Changes to a nanobody designed against a DUF2835 family protein

The target was a DUF2835 family protein from Gammaproteobacteria: MSNPGPAVSSIDVRLSIPAQEYLRLYQSGVANVSAVAVDGRRVQFPSRALRPFVTHQGVVGMFRLYLDEDNRLVNLVRV

The starting nanobody, numbered sequentially along its chain, was: QVQLVETGGGLVQAGGSLRLSCAASGNISSILDMGWFRQAPGKQRELVAAIVNERYALYADSVKGRFTISRDNTKGSVYLQMNSLKPEDTAVYYCAAGLRSSINSEYDYWGRGTQVTVSS

All structures and outcomes reported here were predicted by computation, and none was measured.

(1) The first mutant combined D33N and L58M, and predicted affinity fell relative to the starting design, which remained the reference. Binder D33 had formed a salt bridge with target R51 and a hydrogen bond with target Y26, while binder L58 lay against target L23, Y26 and Q27. The mutant could not be placed reliably. Losing the charge opposite R51 was a plausible cause, although neither change was tested alone.

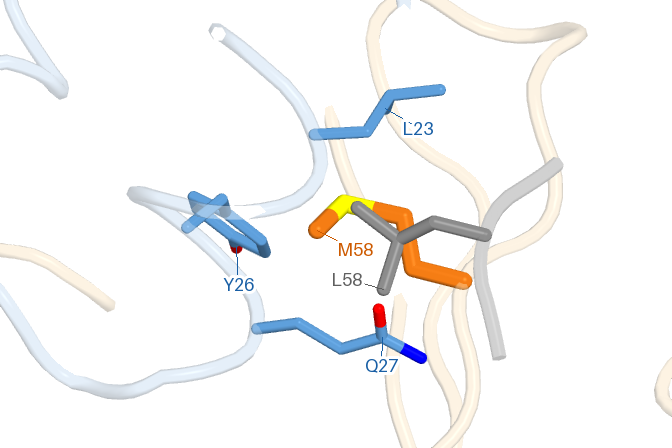
Binder change L58M is shown with the old side chain in gray, the new one in orange and target L23, Y26 and Q27 in blue. Throughout, dashed lines are the polar contacts of just the one model drawn; the text goes by what most predictions agree on, which may be fewer bonds.

(2) With S101R and S105G in CDR3, predicted affinity rose, and this mutant became the reference. Neither residue at binder position 101 made a steady contact. Binder S105 had only grazed target R48, whereas the glycine backbone hydrogen-bonded to it, and binder N53 gained a hydrogen bond to the backbone of target P52. Glycine's flexibility may have helped the loop settle, but its effect could not be separated from the arginine's.

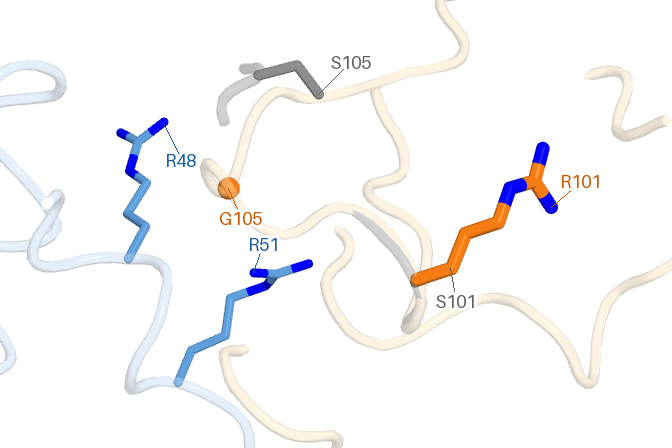
Binder changes S105G and S101R appear with target R48 and R51, the old binder superimposed on the new pose.

(3) N53E with R100E was predicted to weaken binding greatly. In CDR2, binder N53 had rested against target R51, P52 and V54 and hydrogen-bonded to the backbone of the latter two, while binder R100 brushed R51. No dependable complex emerged. Glutamate lacks asparagine's hydrogen-bond donor, which could explain a poor match to backbone carbonyls.

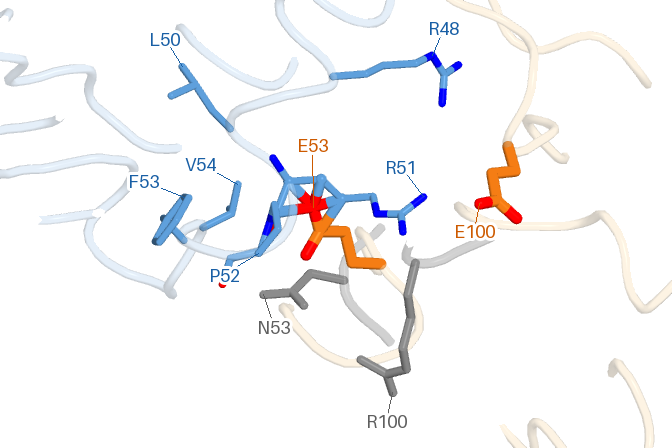
Binder changes N53E and R100E are shown near target R48, R51, P52 and V54.

(4) N53L alone gave a far lower predicted affinity. The model found no convincing position for this nanobody. Leucine is close to asparagine in size but cannot reproduce its hydrogen bonds to the backbone of target P52 and V54, suggesting that this site needed polar bonding as well as packing.

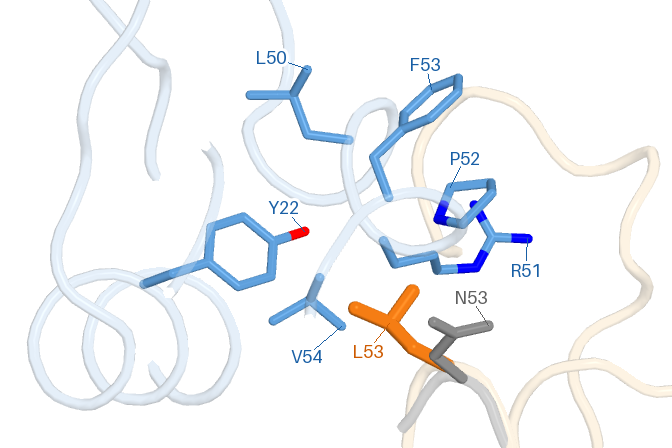
Binder change N53L is overlaid on the reference pose beside target R51, P52 and V54.

(5) When R100Q and S102W were introduced into CDR3, predicted affinity fell sharply. Binder R100 had made only marginal contact with target R51, but the backbone of binder S102 had hydrogen-bonded to it. The mutant's binding mode was unresolved. A bulky indole may have been incompatible with the loop shape supporting that bond.

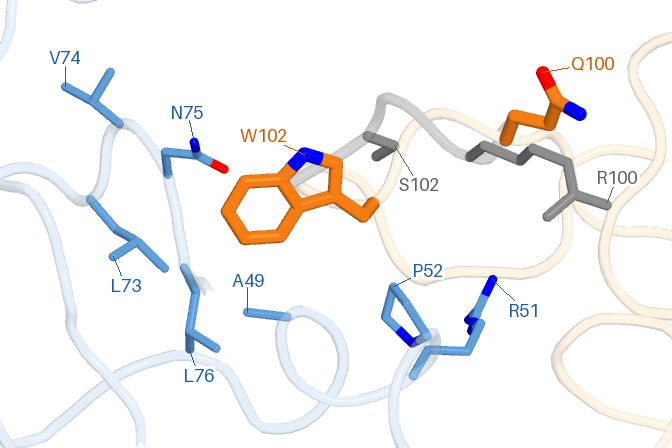
Binder changes S102W and R100Q appear with target A49, R51, P52 and L73.

(6) Pairing N53E with Y59S was predicted to be very harmful, and no reliable arrangement of the chains was obtained. Binder Y59 had scarcely reached target Q27, whereas binder N53 had bonded to the target backbone at P52 and V54. Given the result for N53L, loss of the asparagine was the likelier cause.

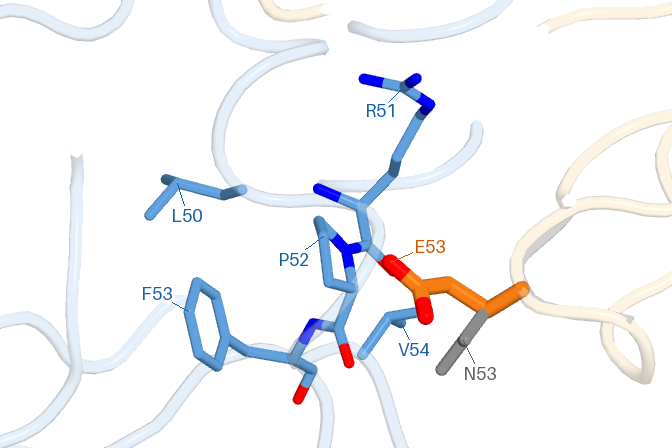
Binder change N53E is superimposed on the reference pose near target R51, P52 and V54.

(7) Changes L58R and Y107D made predicted affinity much lower. Binder L58 had packed against target L23, Y26 and Q27, and binder Y107 had both leaned on and hydrogen-bonded to Y26. The new contacts could not be established. Both changes put charges beside the same target ring, where they were probably poor substitutes for aliphatic and aromatic surfaces.

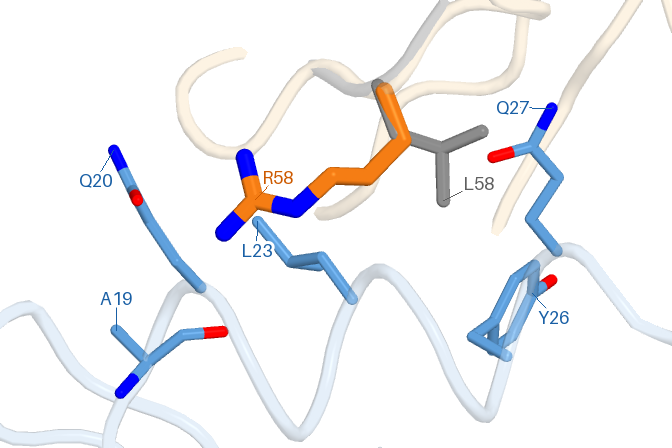
Binder change L58R is overlaid on the reference pose with target L23, Y26 and Q27.

(8) R101G together with G105S was predicted to weaken binding. Binder R101 had no consistent partner, while the backbone of binder G105 had bonded to target R48. The mutant's placement was uncertain. Restoring serine may have undone the gain in mutant 2, although an indirect effect of position 101 on the loop remained possible.

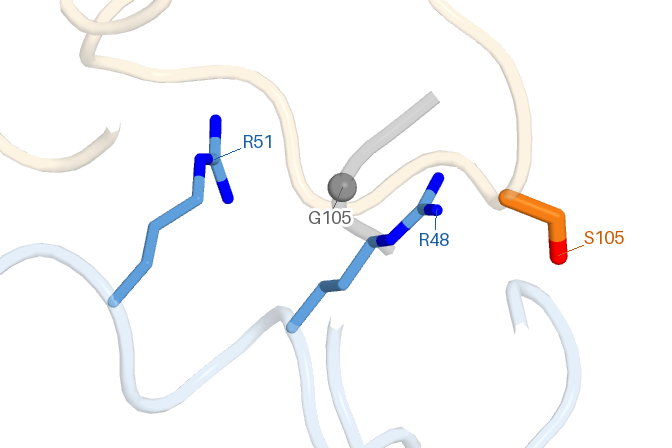
Binder change G105S is placed on the reference pose beside target R48 and R51.

(9) For the single change Y107H, predicted affinity was higher, and the mutant became the reference. Histidine preserved the tyrosine's hydrogen bond and packing with target Y26. Binder D108 gained a salt bridge with target R48, and binder L58 exchanged contact with target L23 for Y22. The smaller ring apparently served Y26 while letting the neighboring aspartate approach the arginine.

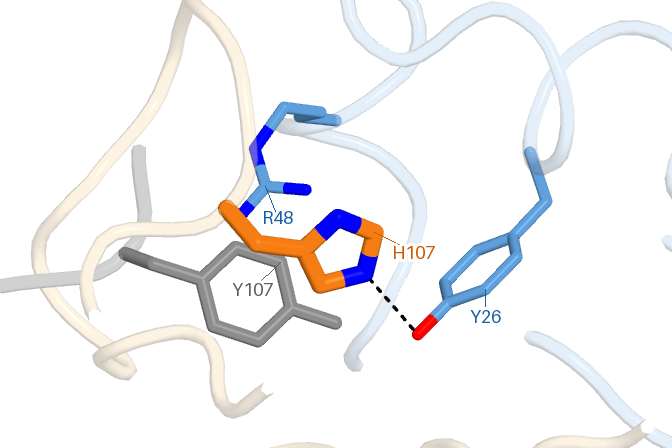
Binder change Y107H is shown with target Y26 and R48.

(10) S102Q combined with G105S caused a large fall in predicted affinity. Binder position 102 lost its backbone hydrogen bond to target R51 and merely skimmed target R48. Binder S105 made a backbone hydrogen bond to R48, which G105 hardly contacted in this reference, so that bond did not require glycine. Packing also shifted: binder A50 lost target Y26 and binder V52 lost target R51, while framework residues F37 and L47 gained contacts. The looser hold on R51 may have outweighed those gains.

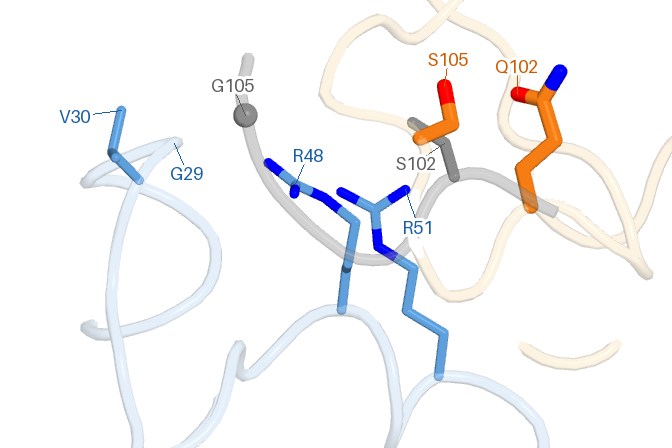
Binder changes S102Q and G105S appear with target G29, V30, R48 and R51.

(11) Y56A in CDR2 and I103L in CDR3 were jointly predicted to be helpful, and both entered the reference. Alanine still contacted target V54 and T55, suggesting that the tyrosine ring was dispensable. Leucine retained the nonpolar contacts with target A49, L73 and V74 and added a backbone-to-backbone hydrogen bond with A49, perhaps because it branches farther from the main chain. The binder's framework also engaged target Q27 through F37 and L47, although binder L58 lost target Y22 and Y26. Neither change could be credited separately.

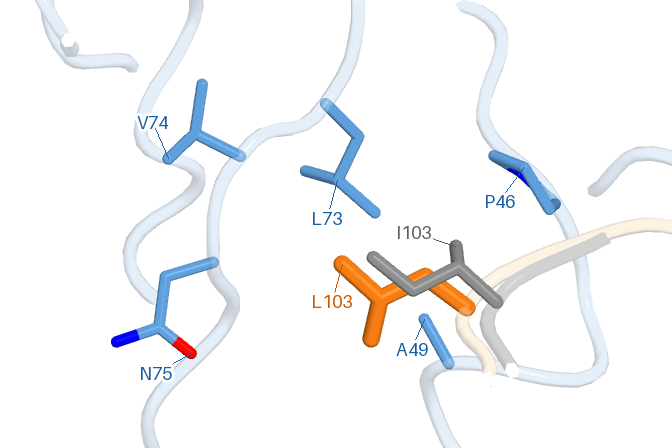
Binder change I103L is shown among target P46, A49, L73 and V74.

(12) The mutant carrying V52I and D108T had a lower predicted affinity. Isoleucine touched target Y26, R51 and V54, just as valine had, but threonine replaced the salt bridge to target R48 with a hydrogen bond. Binder N53 and G105 lost hydrogen bonds to target R51 and R48, respectively, and binder H107 no longer packed against target Y26. Either the missing charge or crowding by isoleucine could have been responsible.

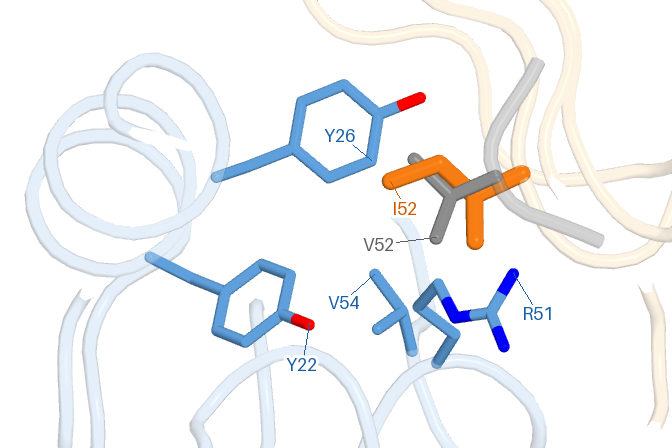
Binder change V52I appears with target Y22, Y26, R51 and V54.

(13) E54P with E106D was predicted to strengthen binding, and both changes were carried forward. Binder position 54 had no persistent target contact before or after. Binder E106 had rested on target V30, whereas the shorter aspartate only brushed target S28, G29, V30 and R48. The contacts did not explain the gain, though proline may have stiffened CDR2 in a useful shape.

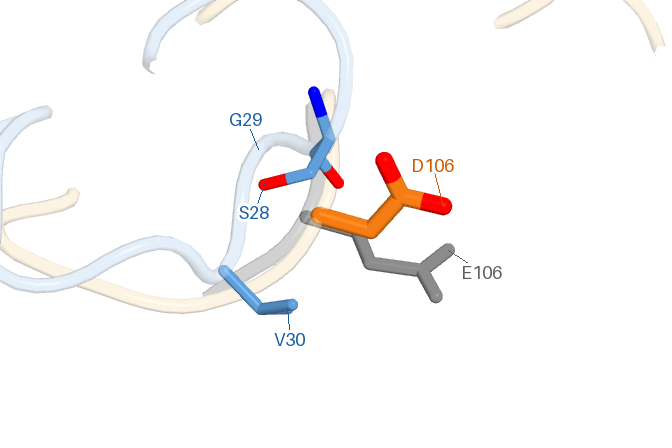
Binder change E106D is shown beside target S28, G29 and V30.

(14) After the change L32A in CDR1, predicted affinity fell steeply. Leucine had covered target R51 and P52, but alanine barely reached R51. Binder N53 also lost its packing against P52, and binder G105 its hydrogen bond to target R48, while binder V52 gained contact with target Y22. The larger nonpolar side chain seemed necessary to span the target's arginine and proline.

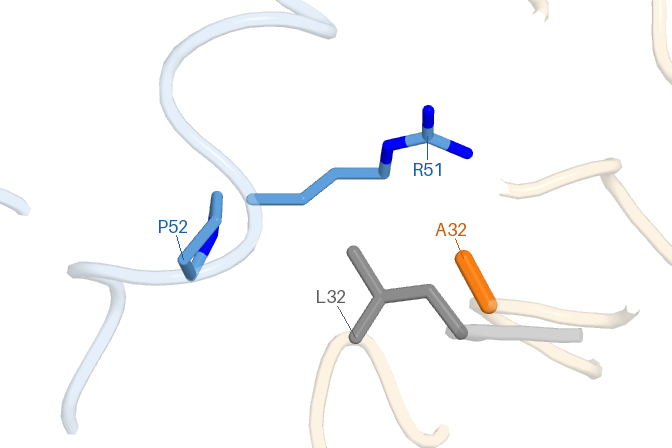
Binder change L32A appears with target R51 and P52.

(15) With L58R and Y59K in CDR2, predicted affinity was far lower. Binder L58 had sat against target L23, and binder Y59 had lightly touched target Q20 and L23. Modelling yielded no trustworthy complex. As in mutant 7, a charged side chain at binder position 58 probably suited the nearby target leucine poorly, though arginine was never tested alone.

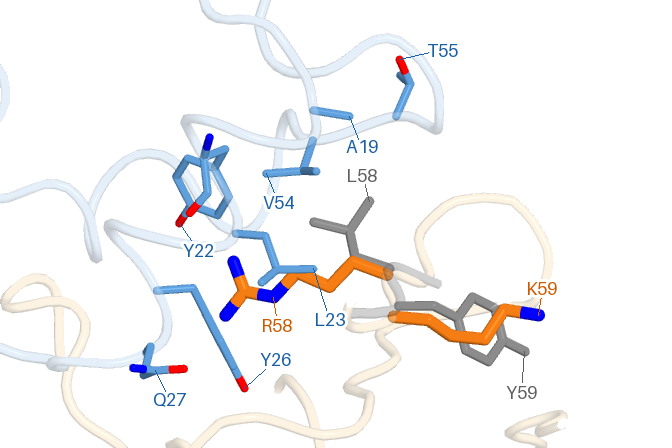
Binder changes L58R and Y59K are overlaid on the reference pose near target L23, Y26 and Q27.

(16) The combination of L32P and S102N was predicted to be strongly harmful. Binder L32 had packed against target R51 and P52, and the backbone of binder S102 had bonded to R51. What replaced these contacts was unclear, because the mutant had no well-defined position. Proline, like alanine, may have lacked leucine's reach, and could also have distorted CDR1.

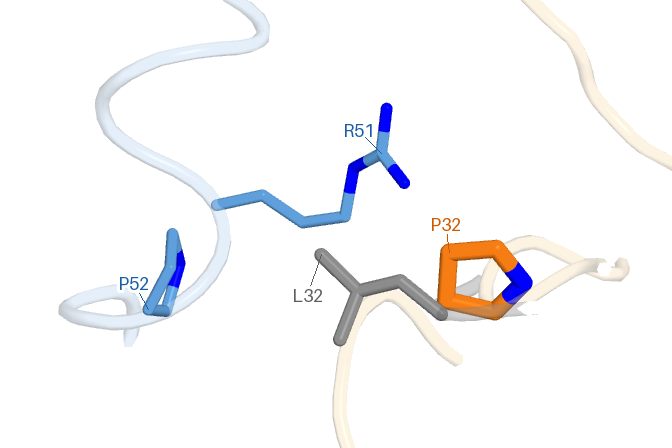
Binder change L32P is shown next to target R51 and P52.

(17) R55H with D108E was predicted to be harmless but brought no clear gain, so the reference was retained. Histidine lost the hydrogen bond from binder R55 to the backbone of target P52, while glutamate kept the salt bridge with target R48. Binder H107 gained a hydrogen bond to target Y26, and binder R100 lost one to target R51. Either acidic side chain appeared adequate opposite R48.

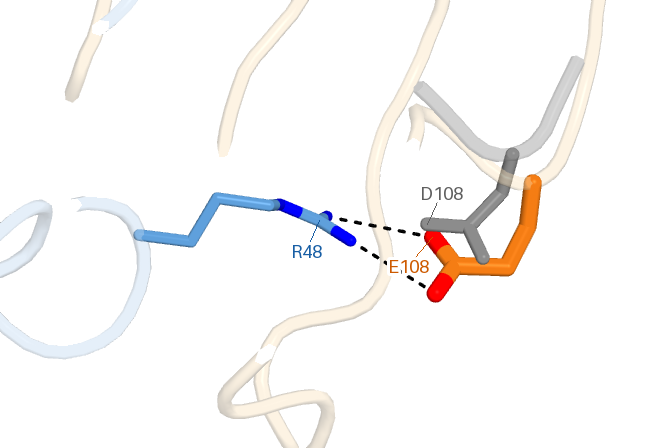
Binder change D108E appears with target R48.

(18) G98S and S102I, both in CDR3, were predicted to weaken binding severely. Binder G98 had lain at the edge of target R48 and R51, and binder S102 had bonded to R51 through its backbone. The mutant could not be docked with confidence. Added bulk at either position may have displaced the loop from these arginines.

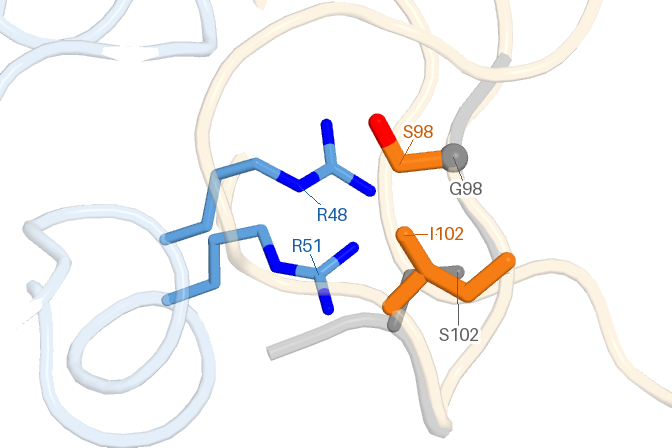
Binder changes G98S and S102I are superimposed on the reference pose with target R48 and R51.

(19) R55N left predicted affinity essentially unchanged and was not adopted. The arginine's hydrogen bond to the backbone of target P52 gave way to a glancing contact with target H56. Together with mutant 17, this suggested that the bond contributed little.

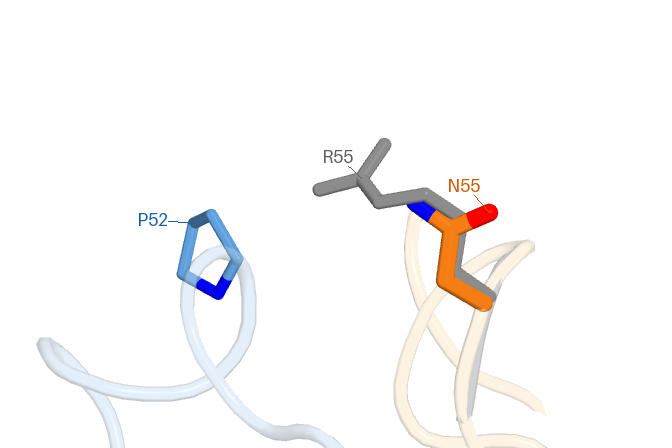
Binder change R55N is shown near target P52.

The best design was mutant 13, which had accumulated E54P, Y56A, S101R, I103L, S105G, E106D and Y107H. Its predicted affinity was far higher than that of the starting nanobody, and its interface was modelled with confidence.

Its sequence was: QVQLVETGGGLVQAGGSLRLSCAASGNISSILDMGWFRQAPGKQRELVAAIVNPRAALYADSVKGRFTISRDNTKGSVYLQMNSLKPEDTAVYYCAAGLRRSLNGDHDYWGRGTQVTVSS

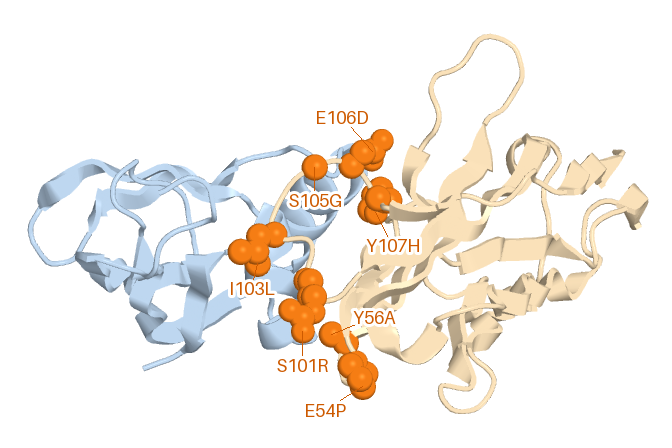
The final complex is shown with the target in pale blue, the binder in pale orange and side chains that differ from the start as orange spheres.

Overall, the predictions favored a binder that surrounded target R51 and P52. This involved a sizeable nonpolar side chain at binder position 32, an aspartate at 33 to pair with the arginine, and an asparagine at 53 to hydrogen-bond to the target backbone. Single changes supported binder L32 and N53 most directly. Target Y26 was met by binder L47, A50 and V52, and by histidine in preference to tyrosine at 107. The favored designs also placed an acidic residue at binder position 108 opposite target R48, leucine at 103 against target A49 and L73, and leucine at 58 against target L23. Glycine at binder position 105 and alanine at 56 were favored as parts of pairs, while position 55 tolerated both replacements tried.

The predictions disfavored shortening binder L32 or replacing N53 with a nonpolar or acidic residue. On the less direct evidence of paired changes, they also argued against neutralizing binder D33 or D108, putting arginine at 58 or aspartate at 107, and enlarging S102, for which every replacement accompanied a large fall in predicted affinity.